# Editing an antibody against an FtsK gamma domain

An isoleucine on one helix of the target, an FtsK gamma domain-containing protein from the Telluria group, sits where three loops of the starting antibody Fv meet. All structures and binding effects here come from computation, not experiment.

Target: MNSDEAGIPSDAVGQNTFSDALLAQAMSFVRLLEHAEGGLISSPETVLQIRFGFSLARSLALAKRLERLGCWSIYIDKDGLRQAQVLCP

Starting design: VH: QVQLQQSGAEVKKPGESLKISCEASGYSFTSYWMGWVRQMPGKGLEWMGIIYPRDSDTRYSPPFQGQVTITADRSITTAYLEWSSLKASDTAMYYCARAINILTTIQFEPWGQGTLVTVSS VL: DIQMTQSPDSLAVSLGERATINCESSQTIYHSILEIDGLAWYQQKPGQPPKLLISWVRNLASGVPDRFSGSGSGTSFTLTISSLQAEDVAVYYCQQGSIKGTTFGQGTRLEIK

Predicted complex (target, then binder):
């Protein structure tokens, strides 16, 4: 639990709290993924989990936080797989 | 619920052809690579090659290039490994395994139960 | 081709004790975008197909007990079983996962002492 993560407000002690530094790293990572893979990233929670070493639950939370920040848009494709369409902020 | 079901054991003679199968269920067959791995008696694991069933993009480990053919039939979610002319040295256990590809790095999960191929005169 | 060399070839460990298996790659297997090495571990129990145990150096596959752990970087990697159980008797394989030419280590046989 980390209540002083880069000034993130609200409940402050939850496992889904992400510092400004981590969010910046994650957004930079999404740009690298876009460069390497194009604008559509398969299994966004999995690549976040691998890159940052988080639990699946925390990786899903980060993926959703990046969506709220406008970094990408997540949807379920016809095969039942999560896809993230990268948006250019 | 993801399952890979392989065809049964084979006893063959040198020079005969053979095609063994791996039927996939419980997942989107065309969304993942499928690999074949050889294990000779008492030996370790050797990657033979992989196929992407959506477009049949097929890649072979160099020792197996030209020695076997890997194919897939999307309509019955089945991958195949085929020899046109078996050798006694082809005696081994053969596994199919789903290849999880993340940014050009693969791991295998799950594996089929294996097909024992015995080639002897 | 990237060669994967395991050590030891076999080991015997008493129940409840720590087992350590090493794997060395002939060159780096680091994925620059993911910032982690593309290294996996497999367990093959007698008469069974292999099973994915650990992916990406340290990520336990679904259903794998937490007594298993992985570590390493560069070219040197380690699989650790913190408290050996009878059901852990198996051959263990490391694997570097390049789609251009994935390779397995030769295997390490683990037995109860």
């Amino acid at each position: 639990m980390n209540s002083d993560e880069a000034g993130i407000p609200s409940d402050a002690v939850g496992q889904n709290t992400f510092s400004d530094a981590l969010l910046a790293q994650a957004m930079s990572f999404v740009r690298l993924l876009e460069h390497a893979e194009g604008g559509l990233i398969s299994s966004p929670e999995t690549v976040l989990q691998i890159r940052f070493g988080f639990s699946l639950a925390r990786s899903l939370a980060l993926a959703k936080r990046l969506e709220r920040l406008g970094c990408w848009s997540i949807y379920i494709d016809k095969d039942g797989l999560r896809q993230a369409q990268v948006l250019c902020p | 619920q993801v399952q890979l079901q392989q065809s049964g054991a084979e006893v063959k003679k040198p020079g005969e052809s053979l095609k063994i199968s791996c039927e996939a269920s419980g997942y989107s067959f065309t969304s993942y690579w499928m690999g074949w791995v050889r294990q000779m008696p008492g030996k370790g694991l050797e990657w033979m090659g992989i196929i992407y069933p959506r477009d049949s993009d097929t890649r072979y480990s160099p020792p197996f290039q030209g020695q076997v053919t890997i194919t897939a039939d999307r309509s019955i979610t089945t991958a195949y490994l085929e020899w046109s002319s078996l050798k006694a040295s082809d005696t081994a256990m053969y596994y199919c395994a789903r290849a999880i590809n993340i940014l050009t790095t693969i791991q295998f999960e799950p594996w089929g139960q294996g097909t024992l191929v015995t080639v002897s005169s | 081709d990237i060669q994967m060399t395991q050590s030891p070839d076999s080991l015997a460990v008493s129940l409840g004790e720590r087992a350590t298996i090493n794997c060395e790659s002939s060159q780096t297997i680091y994925h620059s975008i993911l910032e982690i090495d593309g290294l996996a571990w497999y367990q093959q129990k007698p008469g069974q197909p292999p099973k994915l145990l650990i992916s990406w150096v340290r990520n336990l596959a679904s259903g794998v007990p937490d007594r298993f752990s992985g570590s390493g970087s560069g070219t040197s990697f380690t699989l650790t079983i913190s408290s050996l159980q009878a059901e852990d008797v198996a051959v263990y394989y490391c694997q570097q996962g390049s789609i251009k030419g994935t390779t397995f280590g030769q295997g390490t046989r683990l037995e109860i002492k």

Numbering is sequential along each chain, and binder residues are marked heavy or light. That isoleucine is target I50, initially touched by heavy I102, light L34 and light W56. Nearby, light E35 pairs with target R51, and heavy R54 with target D79. Each candidate is compared with the parent, the best design so far.

## Heavy N101E

Q: What does heavy N101E do to predicted affinity?

A: It increases, and this candidate becomes the parent. Neither asparagine nor glutamate holds a steady target contact at this CDR-H3 position, so contacts do not explain the gain.

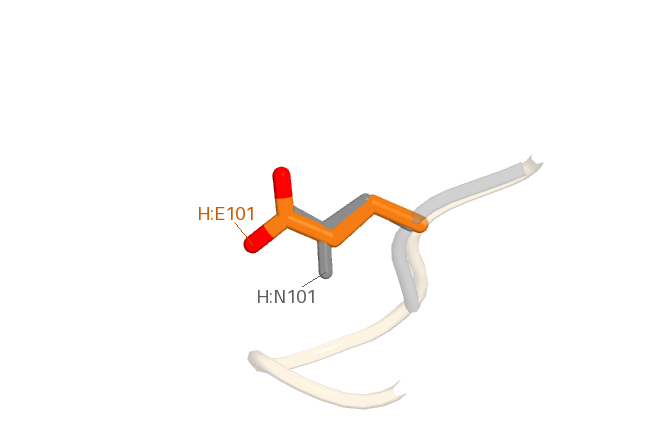
Heavy N101E, with no target residue near enough to draw; close-ups show old side chains gray, new ones orange and target residues blue. These views use one predicted model apiece and draw its polar contacts as dashes; the text counts only contacts that most of the models share.

## Heavy L103K with light L34S, R58H and N59F

Q: Do these four edits leave predicted affinity intact?

A: No, it drops sharply. In the parent, heavy L103 rests against target E37, light L34 against target F29 and I50, and light R58 hydrogen-bonds to the I50 backbone. Light N59 only grazes the target. The candidate has no reliable pose, and no single edit can be blamed.

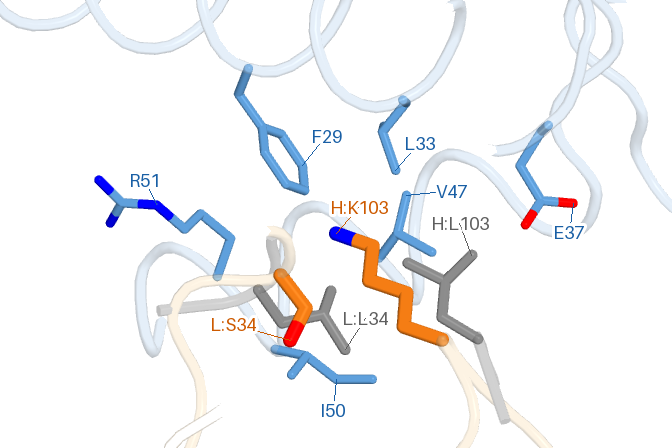
Heavy L103K and light L34S laid onto the parent's pose, with target F29, E37 and I50.

## Heavy L103I

Q: Would you expect heavy L103I to help engagement?

A: No, it is predicted to hinder it. Isoleucine still lies against target E37, and new contacts even appear elsewhere, with target D79 and A36. Branching closer to the backbone may suit CDR-H3 less well, but the contacts offer no explanation.

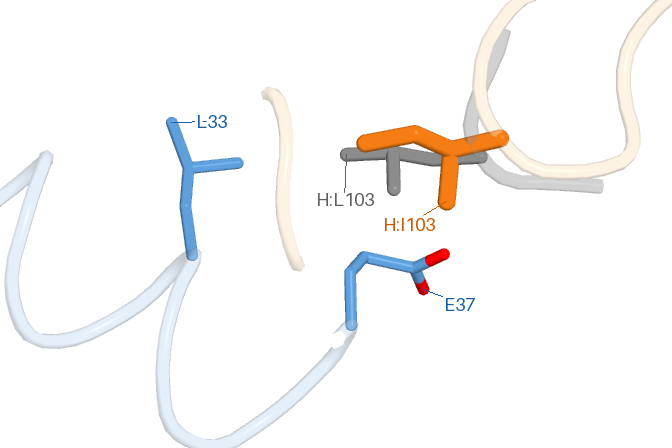
Heavy L103I beside target L33 and E37.

## Light W56D

Q: Is light W56D predicted to bind less well than the parent?

A: Yes, far less well. The CDR-L2 tryptophan covers target I50, while with aspartate no dependable pose emerges. A small, charged side chain is probably a poor substitute for a broad ring against this nonpolar surface.

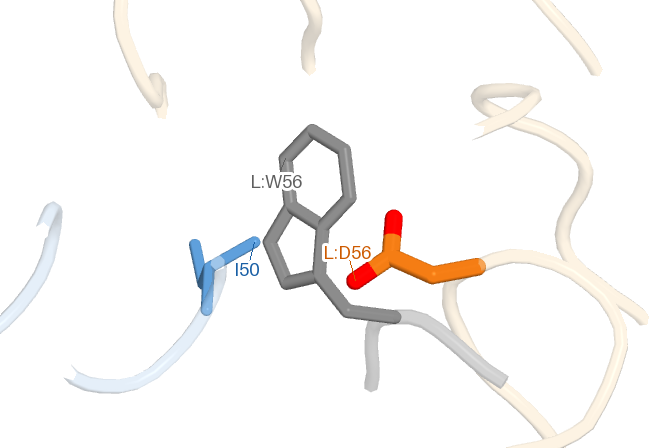
Light W56D beside target I50.

## Heavy S28D

Q: Is heavy S28D worth synthesizing for tighter binding?

A: No, it is predicted to bind much worse. The CDR-H1 serine sits against target D79, so aspartate brings two negative charges together. Heavy S31 also loses its hydrogen bond to D79. Repulsion likely outweighs the packing gained at target A36 and V47.

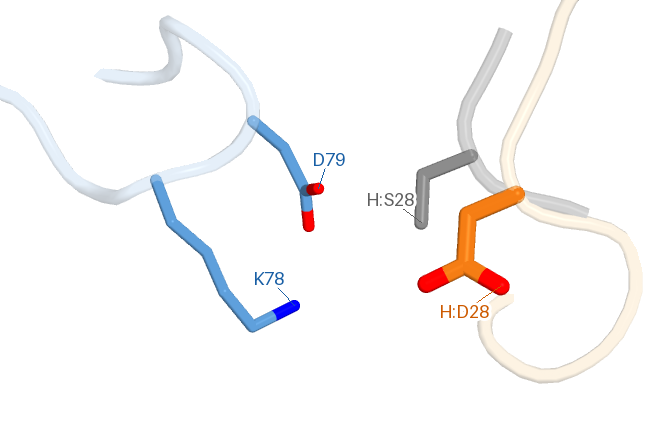
Heavy S28D beside target K78 and D79.

## Light L34G

Q: Does light L34G leave predicted binding better or worse?

A: Far worse. This CDR-L1 leucine spans target F29 and I50, and the glycine candidate cannot be placed with confidence. Removing the side chain presumably strips away hydrophobic packing and may loosen the loop.

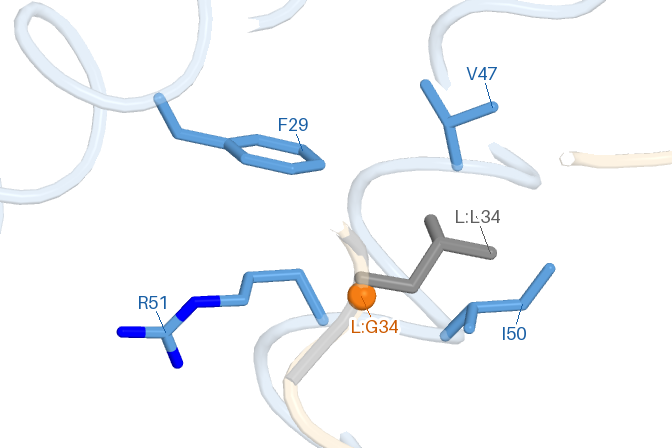
Light L34G with target F29, V47, I50 and R51.

## Heavy T104R

Q: How does heavy T104R affect computed affinity?

A: It increases, giving a new parent. Threonine has no lasting target contact, whereas arginine forms a salt bridge from CDR-H3 to target E37. Its length and positive charge probably let it use an acid that threonine cannot reach.

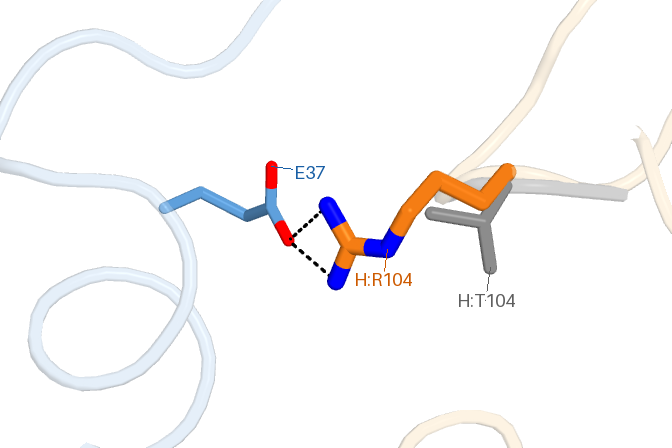
Heavy T104R beside target E37.

## Heavy S28V and M34I with light I33V and N59L

Q: Does modelled affinity stay intact with these four edits?

A: It actually rises, and all four carry forward. Light V33 nestles against target L32, L33 and A36, where isoleucine reached only A36. Light L59 settles onto target Q49, I50 and G53, turning asparagine's marginal contact into packing. Heavy V28 stays against target D79, and heavy position 34 has no steady contact before or after. Broader nonpolar packing is a plausible cause, though no edit can be credited alone.

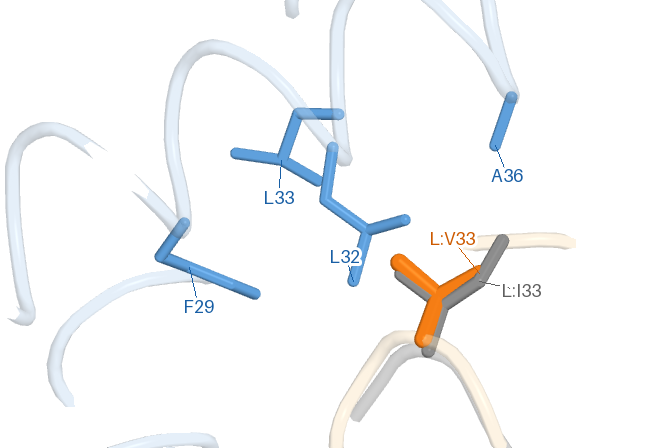
Light I33V with target F29, L32, L33 and A36.

## Light I36S

Q: Should light I36S help the binder engage the target?

A: Predicted engagement seems unaffected, so the parent stays. Isoleucine only brushes target I50, while serine hydrogen-bonds to its backbone and light L34 gains contact with target V47. However, light R58 loses its own bond to that backbone, so the changes may cancel.

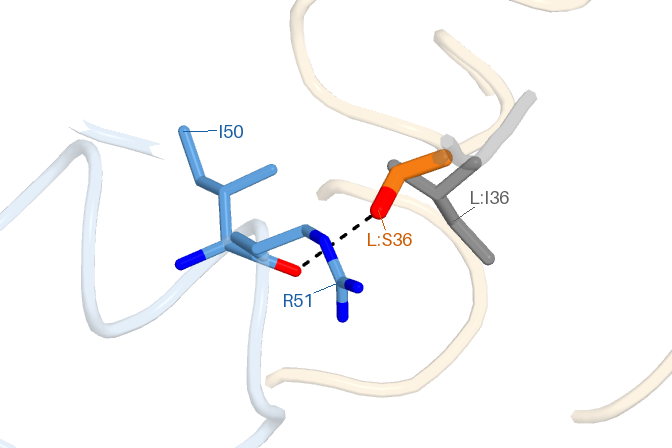
Light I36S beside target I50 and R51.

## Light V33E

Q: Does light V33E bind less well than the parent in the model?

A: Yes, less well. Glutamate keeps valine's contact with target A36, but gives up target L32 and L33 and lies near target E37. Lost hydrophobic packing and like-charge repulsion may both contribute.

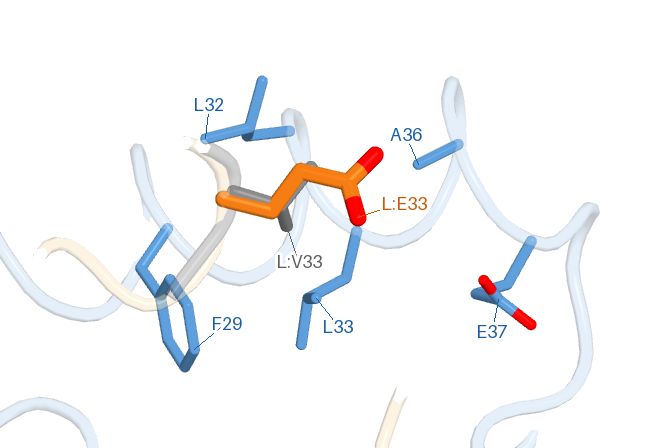
Light V33E with target L32, L33, A36 and E37.

## Heavy A99L

Q: If the goal is tighter binding, is heavy A99L worth making?

A: Probably not; predicted binding looks unchanged, and the edit is dropped. Neither side chain steadily touches the target from this CDR-H3 position, so the extra bulk apparently adds nothing to the interface.

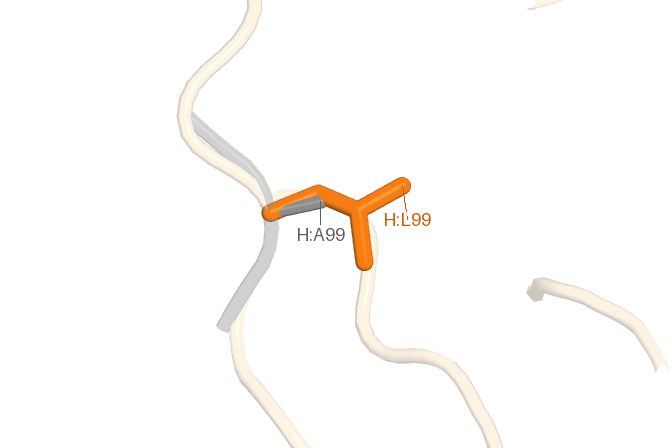
Heavy A99L, with no target residue close enough to draw.

## Heavy V28S and R104G with light V33I and I36T

Q: Is this combination predicted to bind better or worse than the parent?

A: Neither; it looks about equal and is not kept. Glycine forfeits the salt bridge to target E37, light I33 retains only target L32, and light R58 loses its backbone bond to target I50. Light T36, like isoleucine, just skims I50. Heavy S28 adds a hydrogen bond to target D79, which may partly compensate. The E37 bridge thus appears dispensable in some settings.

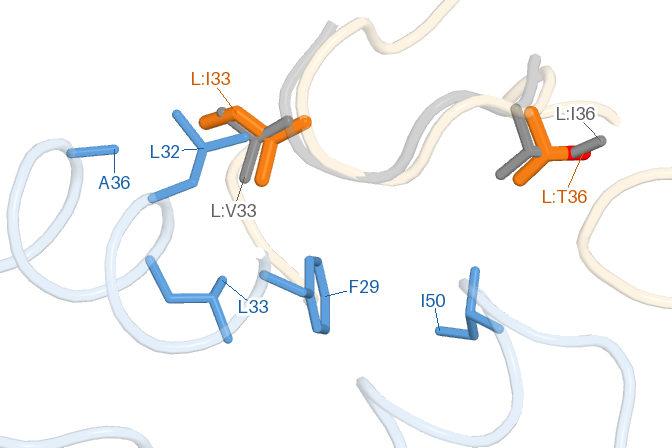
Light V33I and I36T with target L32, L33, A36 and I50.

## Heavy R104V

Q: What is the predicted effect of heavy R104V on affinity?

A: It decreases. Short, uncharged valine cannot keep the salt bridge to target E37, and light V33 slips off target A36. With no other edit to compensate, this suggests that the bridge contributes in the parent.

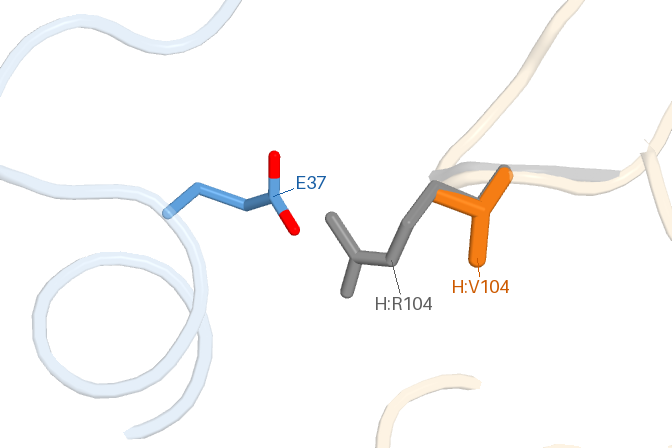
Heavy R104V beside target E37.

## Light S32L

Q: Does light S32L leave computed affinity intact?

A: Yes, it is about the same, and the parent is retained. The CDR-L1 serine scarcely reaches target L32, and leucine finds no stable contact. A hydrophobic side chain seems to offer little without a surface to meet.

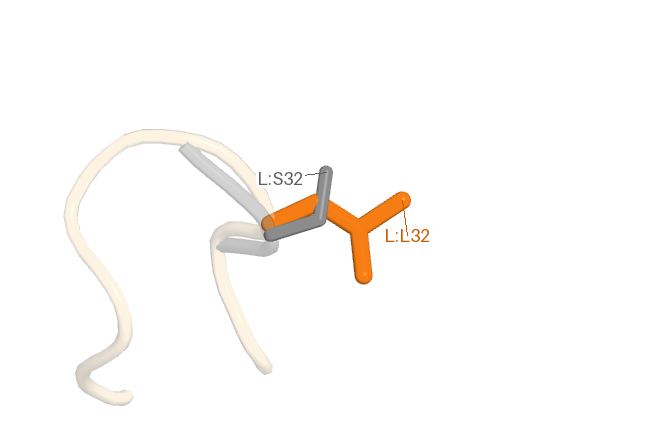
Light S32L, with no target residue within drawing distance.

## Heavy V28S and R104T with light V33I and L59Y

Q: Would you expect these edits to help engagement?

A: No, they are predicted to hinder it greatly. Heavy T104 lacks the bridge to target E37, and heavy S28 hardly reaches target D79. Light I33 shifts from target L32, L33 and A36 to F29. Light Y59 keeps target G53 but loses Q49 and I50, and the backbone bond from light R58 disappears. Heavy V28S and light V33I also occur in the earlier neutral combination, so tyrosine is a suspect, though it is not tested alone.

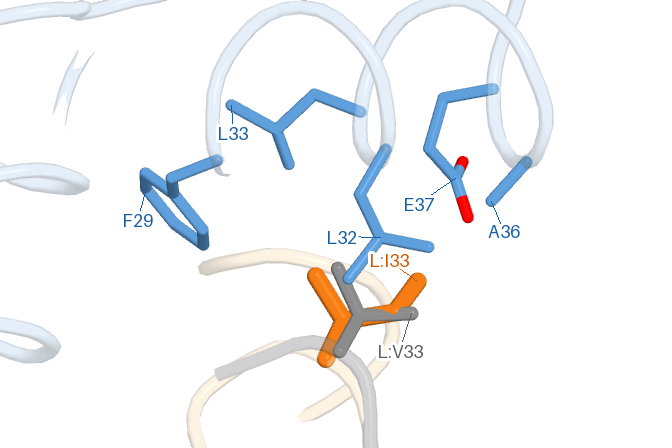
Light V33I with target F29, L32, L33 and A36.

## Heavy V28Q with light S32R, L34F and W56S

Q: Is this candidate predicted to bind less well than the parent?

A: Yes, much less well, and its pose is uncertain. In the parent, heavy V28 meets target D79, light S32 grazes target L32, and light L34 and W56 both cover target I50. Disturbing that pair is a likely cause, given the earlier single edits there, but the four effects cannot be separated.

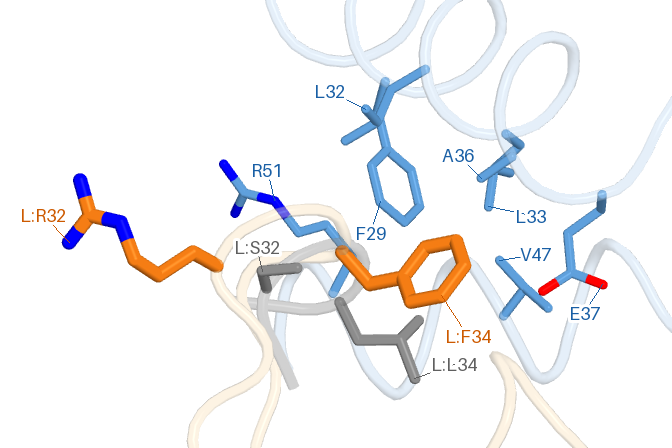
Light L34F and S32R with target F29, L32, V47 and R51.

## What this target wants

The best design carries heavy S28V, M34I, N101E and T104R with light I33V and N59L. It is predicted to bind far better than the start, with a confidently modelled interface.

Final design: VH: QVQLQQSGAEVKKPGESLKISCEASGYVFTSYWIGWVRQMPGKGLEWMGIIYPRDSDTRYSPPFQGQVTITADRSITTAYLEWSSLKASDTAMYYCARAIEILRTIQFEPWGQGTLVTVSS VL: DIQMTQSPDSLAVSLGERATINCESSQTIYHSVLEIDGLAWYQQKPGQPPKLLISWVRLLASGVPDRFSGSGSGTSFTLTISSLQAEDVAVYYCQQGSIKGTTFGQGTRLEIK

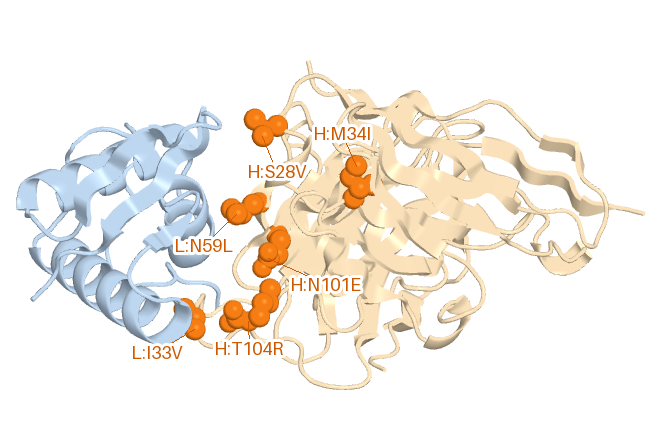
The whole final complex, with the target pale blue, the binder pale orange and side chains that differ from the start as orange spheres.

The predictions favor hydrophobic cover around target I50, supplied by light L34, W56 and L59 and heavy I102. Light L34 also reaches target F29, and every candidate replacing it or light W56 loses a reliable pose. A compact nonpolar residue, light V33, suits target L32, L33 and A36, while leucine is preferred to isoleucine at heavy 103.

Around this core, the models favor complementary charges: heavy R104 for target E37, light E35 for target R51, and heavy R54 for target D79. Heavy S31 hydrogen-bonds to D79, and light R58 to the target I50 backbone. Heavy 28 accommodates uncharged valine or serine, and glutamate is favored at heavy 101 for reasons the contacts do not reveal.

The predictions argue against acids at heavy 28 or light 33, which sit near the target's own acids, and against stripping hydrophobic bulk from light 34 or 56. Larger side chains at heavy 99 or light 32, which find no target surface, bring no expected gain.